Antibody Fv variants against the pyocin activator protein PrtN

The binder covers a largely helical surface of the pyocin activator protein PrtN from Gammaproteobacteria, comprising the C-terminal helix and chain end, the end of an earlier helix with its following loop, and a few neighbouring residues. This surface mixes nonpolar side chains with basic residues and accessible backbone groups. All structures and binding outcomes described here come from computation rather than measurement.

Target sequence: MNTTFLLMAEYESAVVPLSQISQKYFGLAPQTAKFRANAGKLPVPVFRASQKAEYLVSIQDLAAYIDRMREGV

Starting Fv sequence: VH: EVQLVQSGAEVKKPGASVKVSCKASGYTFTFNVYHWVRQAPGQGLEWIGGILNAEGRTKYRRKFQGRVTMTADTSTSTVYMELSSLRSEDTAVYYCTRMNVNGEDAFFAYWGQGTLVTVSS VL: DVQVTQSPSSLSASVGDRVTITCRSSQSDPLIDLKNGLSWYLHKPGKAPQLLIYGASTRASGVPDRFSGSGSGTDFTLTISSLQPEDFATYYCLQHLNRLFTFGQGTKVEIK

The two are predicted to dock like this:
């Protein structure tokens, strides 16, 4: 079963708030992840509707990151 | 900020084993790939192998297959490299590093300070 | 296993010089482009290696813009546009392919 389908089953969406996945996949507390998002220093693309909205990550981009990390071993 | 702190220098005799540790600090030790790289005197950098800590998955360069074992302990945020059947040519500085990914690109942005292992009779 | 060859093995240069270092993979498949696994490092005695360039051409955070990388396929180049005193070091390329990482043999940049 591919990584995109597994993540969509877990998060039930094509996008997920950065705060929900930053600890598990980047080892970053949500506030640190937000700081890095503001500085453009995260390993995946992020986006948000406004400066006050939460950052979002596409499940497809998160899946590609996971698969790339697994390729390094 | 991620810091990688390695164990201290070691002196070993031929035929012995060495286990070098690399402690990650700063953030949760969950989904990361760690690699080991060495430099013998007068030589260049040489990749040894890596471990995906969350899954325990490893890959070793063929030269080291059968002599190297990499492990991770998530409760202490530490990865280990054990090299057995030591020879004088294994004398080197051993570095741990954490693999980074940005898009399709993979690279080593974070490095430990290095651990000198000396093998002498 | 893929071999990675840097050229030159060493060079002597003065502050302000333009320095060019090349990195070539022994991989012969003409359809393979190795840029996504190609990175450049600076290494000084007694210090850990330092990342300069990743993805063949992307400068790492905090790296001065005098460092640039280029190339595609199996041939890559690191350029230092104006050498500074802190740039005298040994430079390595690193190739990631098929779950293996291979360093070039290094290029030592010495003061003239």
């Amino acid at each position: 079963m591919n990584t995109t389908f597994l993540l969509m089953a877990e998060y039930e969406s094509a996008v997920v708030p950065l705060s929900q996945i930053s600890q598990k996949y980047f080892g970053l507390a949500p506030q640190t992840a937000k700081f890095r998002a503001n500085a453009g220093k995260l390993p995946v693309p992020v986006f948000r509707a406004s400066q006050k909205a939460e950052y979002l990550v596409s499940i497809q981009d998160l899946a590609a990151y996971i698969d790339r990390m697994r390729e390094g071993v | 900020e991620v810091q990688l702190v390695q164990s201290g220098a070691e002196v070993k005799k031929p035929g012995a084993s060495v286990k070098v540790s690399c402690k990650a600090s700063g953030y949760t030790f969950t989904f990361n790939v760690y690699h080991w790289v060495r430099q013998a005197p007068g030589q260049g950098l040489e990749w040894i192998g890596g471990i995906l800590n969350a899954e325990g998955r490893t890959k070793y360069r063929r030269k080291f297959q059968g002599r190297v074992t990499m492990t991770a302990d998530t409760s202490t945020s530490t990865v280990y490299m054990e090299l057995s059947s030591l020879r004088s040519e294994d004398t080197a500085v051993y570095y741990c590093t954490r693999m980074n990914v940005n898009g399709e690109d993979a690279f080593f942005a974070y490095w430990g300070q290095g651990t000198l292992v000396t093998v002498s009779s | 296993d893929v071999q990675v060859t840097q050229s030159p093995s060493s060079l002597s240069a003065s502050v302000g010089d333009r320095v060019t270092i090349t990195c070539r993979s022994s991989q012969s498949d003409p359809l393979i482009d190795l840029k996504n696994g190609l990175s450049w490092y600076l290494h000084k005695p007694g210090k850990a290696p330092q990342l300069l360039i990743y993805g063949a051409s992307t400068r790492a955070s905090g790296v001065p813009d005098r460092f640039s990388g280029s190339g595609s396929g199996t041939d890559f180049t690191l350029t230092i546009s104006s050498l500074q005193p802190e740039d005298f070091a040994t430079y390595y390329c690193l190739q990631h392919l098929n779950r293996l990482f291979t360093f070039g043999q290094g290029t030592k940049v010495e003061i003239k």

HC and LC mark the binder's heavy and light chains, each numbered sequentially rather than by an antibody scheme. Every mutant is built on and compared with the reference, meaning the best design so far, which is initially the starting Fv.

The HC Thr28Gly, LC Phe101Tyr mutant shows essentially unchanged predicted binding. In CDR-H1, glycine gives up the threonine's hydrogen bond to target Gln23 and only grazes target Phe26 to Leu28. In CDR-L3, tyrosine replaces packing against target Gly72 with a hydrogen bond to its backbone. Other CDR-H1 contacts shift as well, so gains and losses may cancel. Neither substitution is kept.

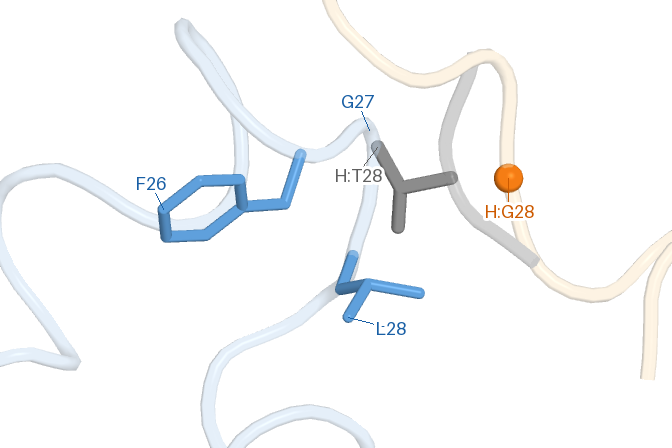
HC Thr28Gly near target Phe26, Gly27 and Leu28, with the old binder laid onto the new pose, the old side chain gray, the new residue orange and target residues blue. These views use one predicted model apiece and draw its polar contacts as dashes; only those that persist from model to model count as bonds in the text.

HC Phe31Tyr with HC Glu104Leu is predicted to be a roughly affinity-neutral change. The CDR-H1 ring still lies against target Tyr25 and Met69, although it leaves target Ile66. In CDR-H3, the hydrogen bond to target Arg68 comes from the binder's backbone, which leucine supplies just as glutamate does. The reference is unchanged.

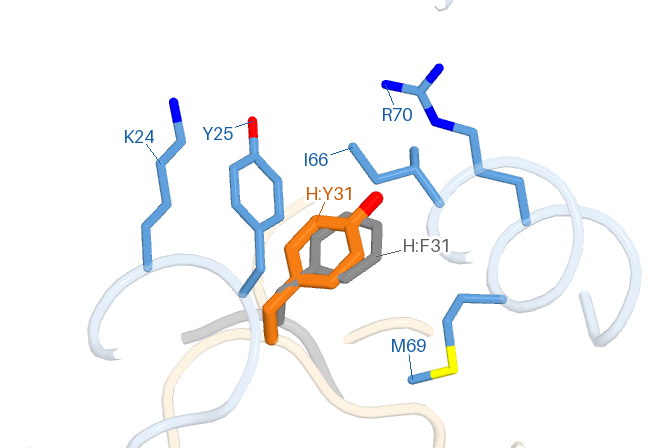
HC Phe31Tyr with target Lys24, Tyr25, Ile66, Met69 and Arg70.

In mutant HC Ile51Trp, predicted binding is greatly diminished. The CDR-H2 isoleucine only brushes target Val73, yet with tryptophan the binder cannot be placed reliably on the target. Since there is little direct contact to lose, the bulky indole may instead distort the loop or crowd its neighbours. Isoleucine is retained.

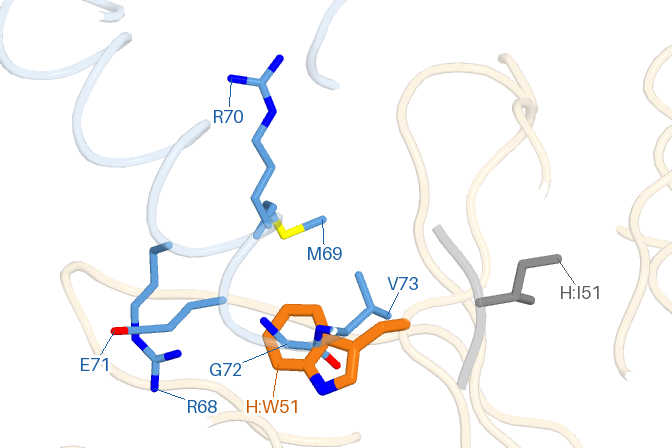
HC Ile51Trp laid onto the reference pose, beside target Arg68 through Val73.

Carrying HC Phe31Tyr alone, the binder approximately matches the reference in modelled binding. Tyrosine contacts target Tyr25, Ile66 and Met69 as phenylalanine does, suggesting that the aromatic ring serves this hydrophobic patch and the hydroxyl adds little. Phenylalanine stays.

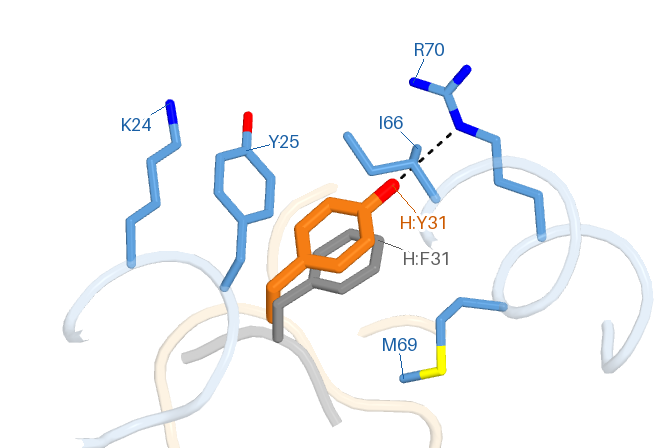
The single substitution HC Phe31Tyr near target Tyr25, Ile66 and Met69.

The HC Leu52Ile, LC Arg99Val mutant shows sharply reduced predicted binding. In the reference, the CDR-H2 leucine rests against target Arg70 and Val73, while the CDR-L3 arginine lies along that terminal valine and hydrogen-bonds to its backbone. The mutant has no dependable binding geometry. A valine side chain cannot make the arginine's bond, and isoleucine branches closer to the backbone than leucine, so either substitution could loosen the hold on the target's terminus. Both are dropped.

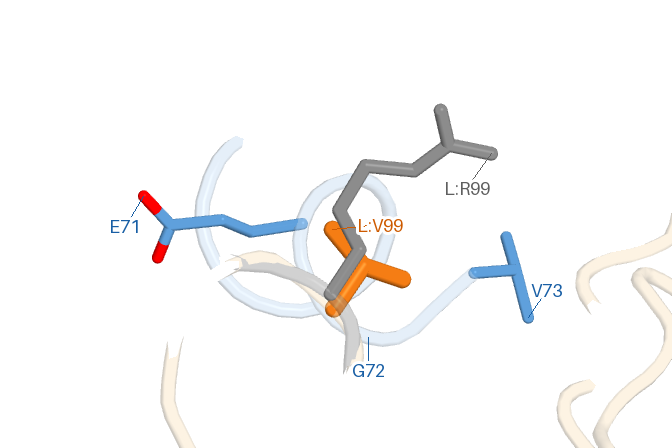
LC Arg99Val laid onto the reference pose, beside target Glu71, Gly72 and Val73.

HC Leu52Gln is computed to be an affinity-reducing change and is not kept. A polar amide replaces the hydrocarbon that meets target Arg70 and Val73, and probably suits the nonpolar valine less well. The mutant's placement is too uncertain to establish its new contacts.

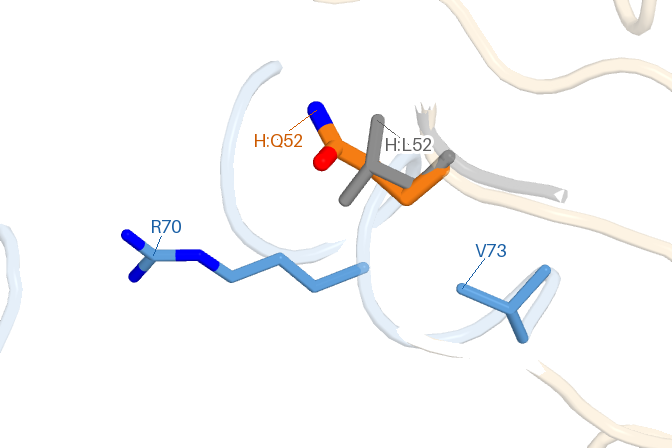
HC Leu52Gln with target Arg70 and Val73.

In mutant HC Asn32Gln, predicted binding is greatly enhanced. This CDR-H1 residue has only marginal contact with target Met69, and the longer glutamine adds similarly faint contact with target Phe26 and Gly27. The clearer gains lie elsewhere: HC Thr28 forms a backbone-to-backbone hydrogen bond with target Gly27, HC Thr30 settles against target Lys24, and LC His96 bonds to the backbone of target Glu71. The extra methylene may therefore act indirectly, by changing how the binder sits. This mutant becomes the reference.

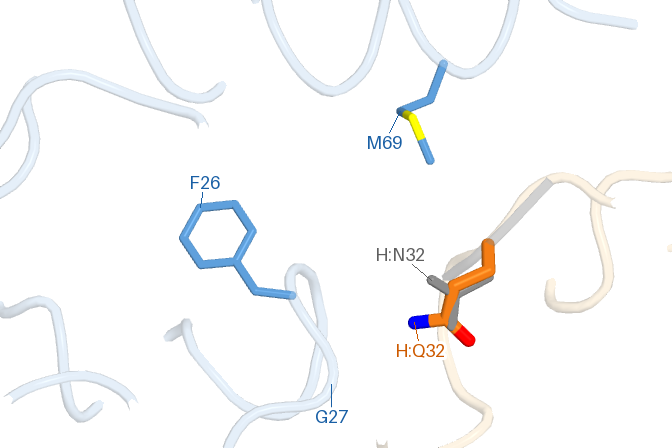
HC Asn32Gln with target Phe26, Gly27 and Met69.

With HC His35Asn, the binder is predicted to fall far short of the reference. The CDR-H1 histidine hydrogen-bonds to the backbone of target Gly72, whereas asparagine makes no persistent contact. An amide can form such bonds, but this shorter side chain probably lacks the reach. Histidine is retained.

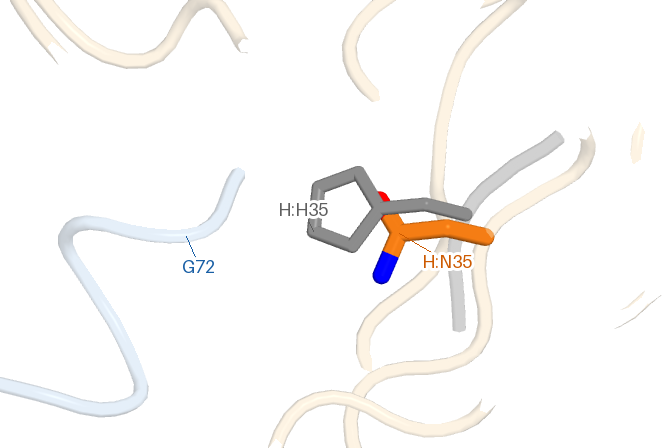
HC His35Asn with target Gly72.

The HC Tyr27Gln, HC Ala106Ile mutant shows improved predicted binding. In the reference, the CDR-H1 tyrosine lies against target Gly27, while glutamine contacts both target Gly27 and Leu28. In CDR-H3, isoleucine packs against target Arg68, which alanine scarcely reaches and whose aliphatic stem could suit a larger nonpolar partner. The added packing appears to outweigh a lost hydrogen bond from LC His96 to that arginine, although the contributions of the substitutions cannot be separated. Both join HC Asn32Gln in the new reference.

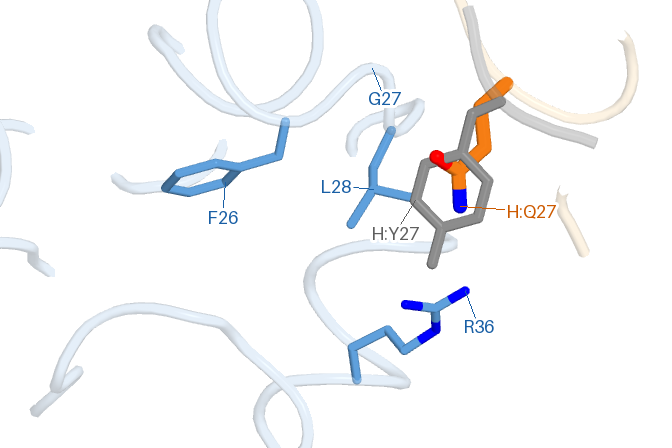
HC Tyr27Gln with target Phe26, Gly27, Leu28 and Arg36.

HC Gly103Asn with LC Phe101Gly is predicted to be a strongly affinity-reducing change. The backbone hydrogen bond between the CDR-H3 glycine and target Pro43 disappears, as does the CDR-L3 ring's packing on target Gly72, and neither replacement holds a steady contact. Contacts with target Lys24, Leu28 and Glu71 are also lost elsewhere. Asparagine may disfavor a loop shape open to glycine, and removing the ring may leave a cavity. Neither is carried forward.

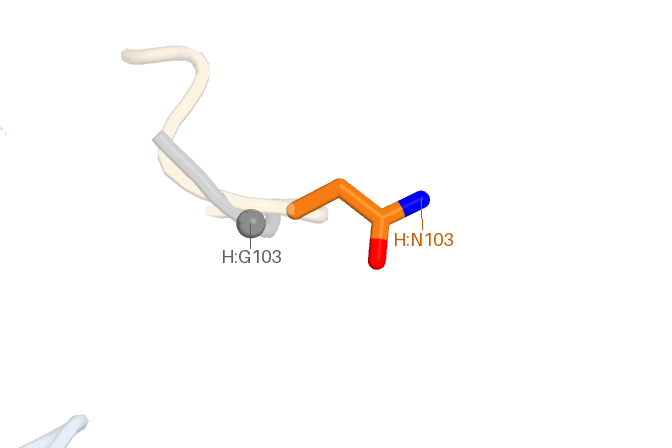
HC Gly103Asn, with the old binder laid onto the new pose and no target residue near enough to draw.

In the mutant combining HC Met99Glu and HC Ile106Arg, modelled binding is severely diminished. In the reference CDR-H3, methionine lies against target Met69 and Gly72, and isoleucine against target Arg68. No reliable complex emerges for the mutant. Burying a carboxylate beside the target's methionine and bringing a positive charge up to its arginine are both plausible penalties. The reference stands.

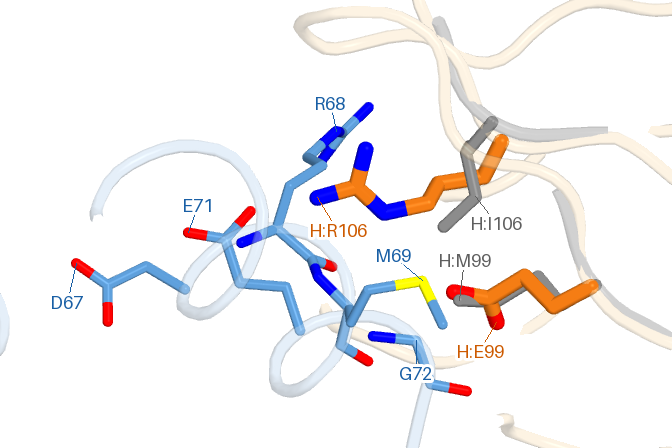
HC Met99Glu and HC Ile106Arg laid onto the reference pose, near target Asp67, Arg68, Met69, Glu71 and Gly72.

Carrying HC Ile51Val and HC Leu52Lys, the binder greatly underperforms the reference in predicted binding. The original CDR-H2 residues both face target Val73, the isoleucine glancingly and the leucine closely, and the mutant's orientation on the target is unresolved. Lysine puts a charge beside a nonpolar side chain, which fits the earlier glutamine result, but the smaller valine may also contribute. Both substitutions are discarded.

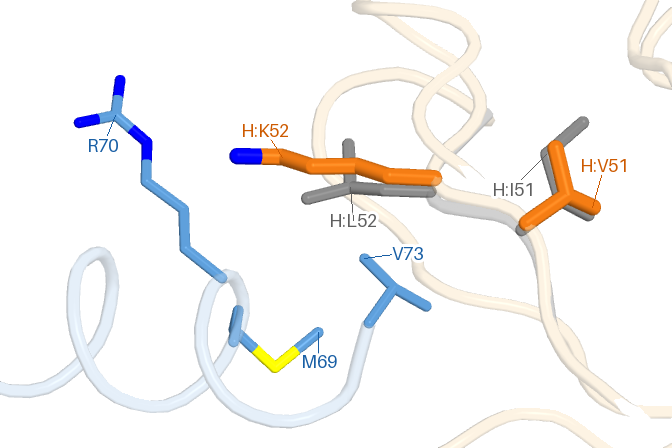
HC Ile51Val and HC Leu52Lys with target Met69, Arg70 and Val73.

The HC Thr30Glu, HC Phe31Tyr mutant shows reduced predicted binding. The CDR-H1 threonine hydrogen-bonds to the backbone of target Gln23 and Lys24. Glutamate gains a salt bridge to the lysine and bonds to it backbone to backbone, but loses the link to target Gln23. The tyrosine lacks phenylalanine's contact with target Met69, and the loop sheds contacts with target Gly27 and Leu28. Neither the ion pair nor a new bond from HC Arg57 to the target Arg70 backbone seems to compensate. Tyrosine alone is neutral in the starting design, which points tentatively to glutamate or the combination. Neither is kept.

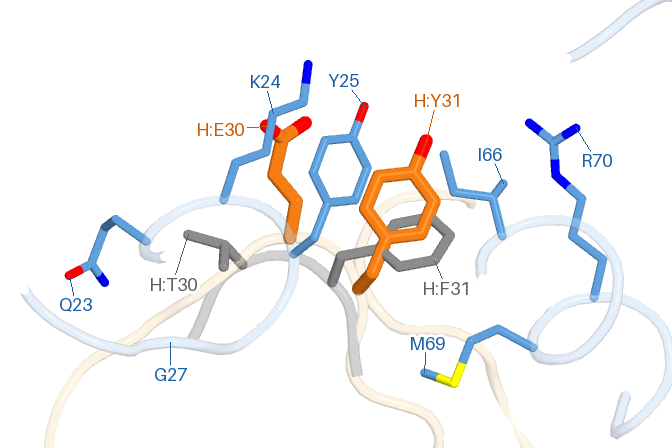
HC Thr30Glu and HC Phe31Tyr near target Gln23, Lys24, Tyr25, Ile66 and Met69.

HC Thr30Gln is an affinity-reducing change in the prediction. Glutamine still rests against target Lys24 but loses the threonine's hydrogen bonds to the target backbone. Although HC Phe31 gains a backbone bond to that lysine, HC Thr28 loses its bond to target Gly27 and HC Gln27 leaves target Leu28. Together with the glutamate mutant, this suggests that a short, hydroxyl-bearing side chain seats the loop better than a long polar one. Threonine stays.

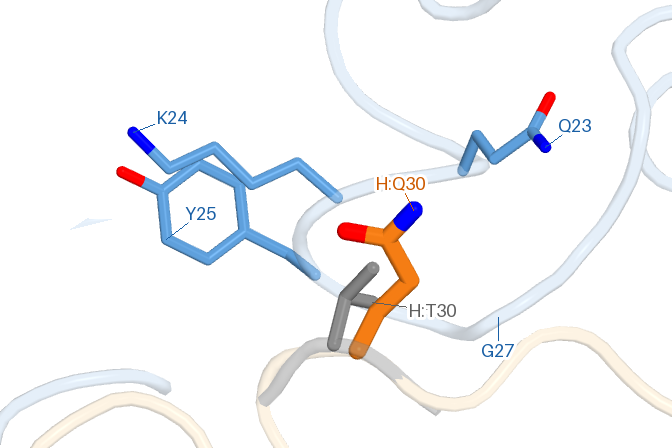
HC Thr30Gln with target Gln23, Lys24, Tyr25 and Gly27.

In the mutant pairing HC Leu52Met with LC Ser61Trp, computed binding is greatly diminished. Methionine keeps the leucine's contact with target Val73 and adds target Met69 and Arg70. The CDR-L2 tryptophan grazes target Lys41, where serine has no stable contact. Meanwhile, CDR-H1 loses contacts with target Gln23, Gly27 and Leu28. The added bulk may shift the binder, but the contacts do not clearly explain so large a decline or assign it to either substitution. Both are dropped.

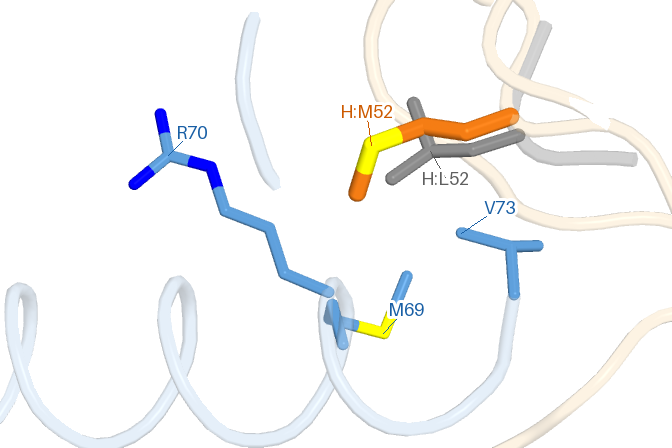
HC Leu52Met with target Met69, Arg70 and Val73.

With HC Asn102Leu and LC His96Lys, the binder is expected to bind far more weakly than the reference. In CDR-H3, leucine packs against target Pro43, where asparagine only skims target Leu42 and Pro43, and HC Phe31 gains a backbone bond to target Lys24. In CDR-L3, however, histidine's packing and hydrogen bond to the backbone of target Glu71 give way to a faint lysine contact. The ring's fit may matter more than an opposite charge, though neither substitution is tested alone. Neither is adopted.

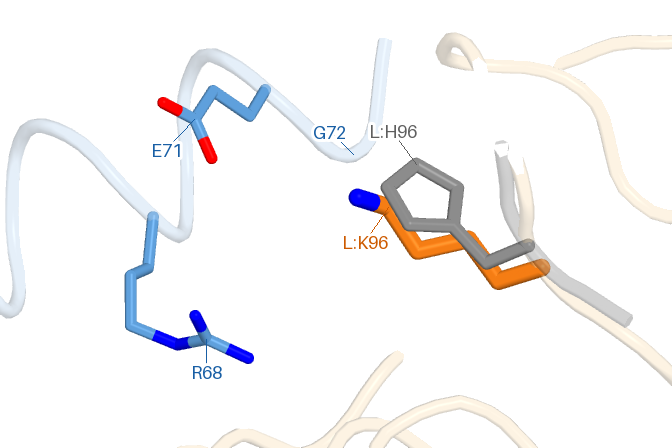
LC His96Lys with target Arg68, Glu71 and Gly72.

The best design overall carries HC Tyr27Gln, HC Asn32Gln and HC Ala106Ile. Its predicted binding is far better than that of the starting Fv, and its interface is modelled with confidence.

Final Fv sequence: VH: EVQLVQSGAEVKKPGASVKVSCKASGQTFTFQVYHWVRQAPGQGLEWIGGILNAEGRTKYRRKFQGRVTMTADTSTSTVYMELSSLRSEDTAVYYCTRMNVNGEDIFFAYWGQGTLVTVSS VL: DVQVTQSPSSLSASVGDRVTITCRSSQSDPLIDLKNGLSWYLHKPGKAPQLLIYGASTRASGVPDRFSGSGSGTDFTLTISSLQPEDFATYYCLQHLNRLFTFGQGTKVEIK

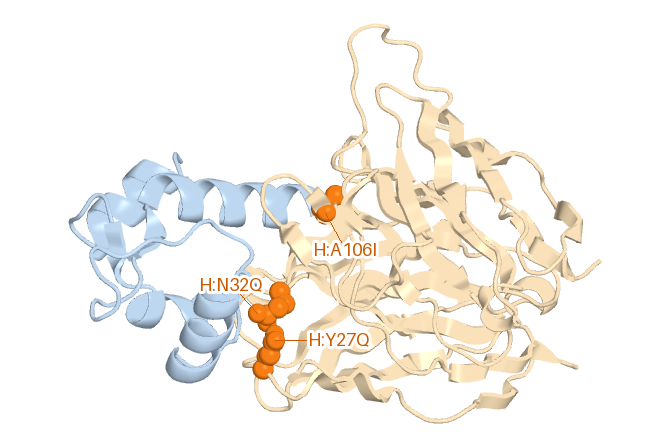
The final complex, with the target pale blue, the binder pale orange and the side chains that differ from the start as orange spheres.

Overall, the predictions favor nonpolar packing around the target's C-terminal helix and tail. An aromatic ring at HC 31, either phenylalanine or tyrosine, covers target Tyr25, Ile66 and Met69, and HC Val33, Met99 and Val101 also surround that methionine. Leucine at HC 52 meets target Val73. Isoleucine at HC 106, favored jointly with glutamine at HC 27, meets target Arg68.

The favored hydrogen bonds go mostly to the target's backbone, from HC Thr28, Thr30, His35 and Gly103 and from LC His96 and Arg99. Glutamine at HC 32 appears to support this network indirectly, while HC Glu1 and Glu55 pair with target Arg36 and Arg70. The predictions argue against tryptophan at HC 51, a polar residue at HC 52, a shorter side chain at HC 35 and long polar ones at HC 30. Paired substitutions suggest, less firmly, avoiding charge at HC 99 and 106, and favor preserving hydrogen bonds to the target's backbone over trading them for a salt bridge or extra packing.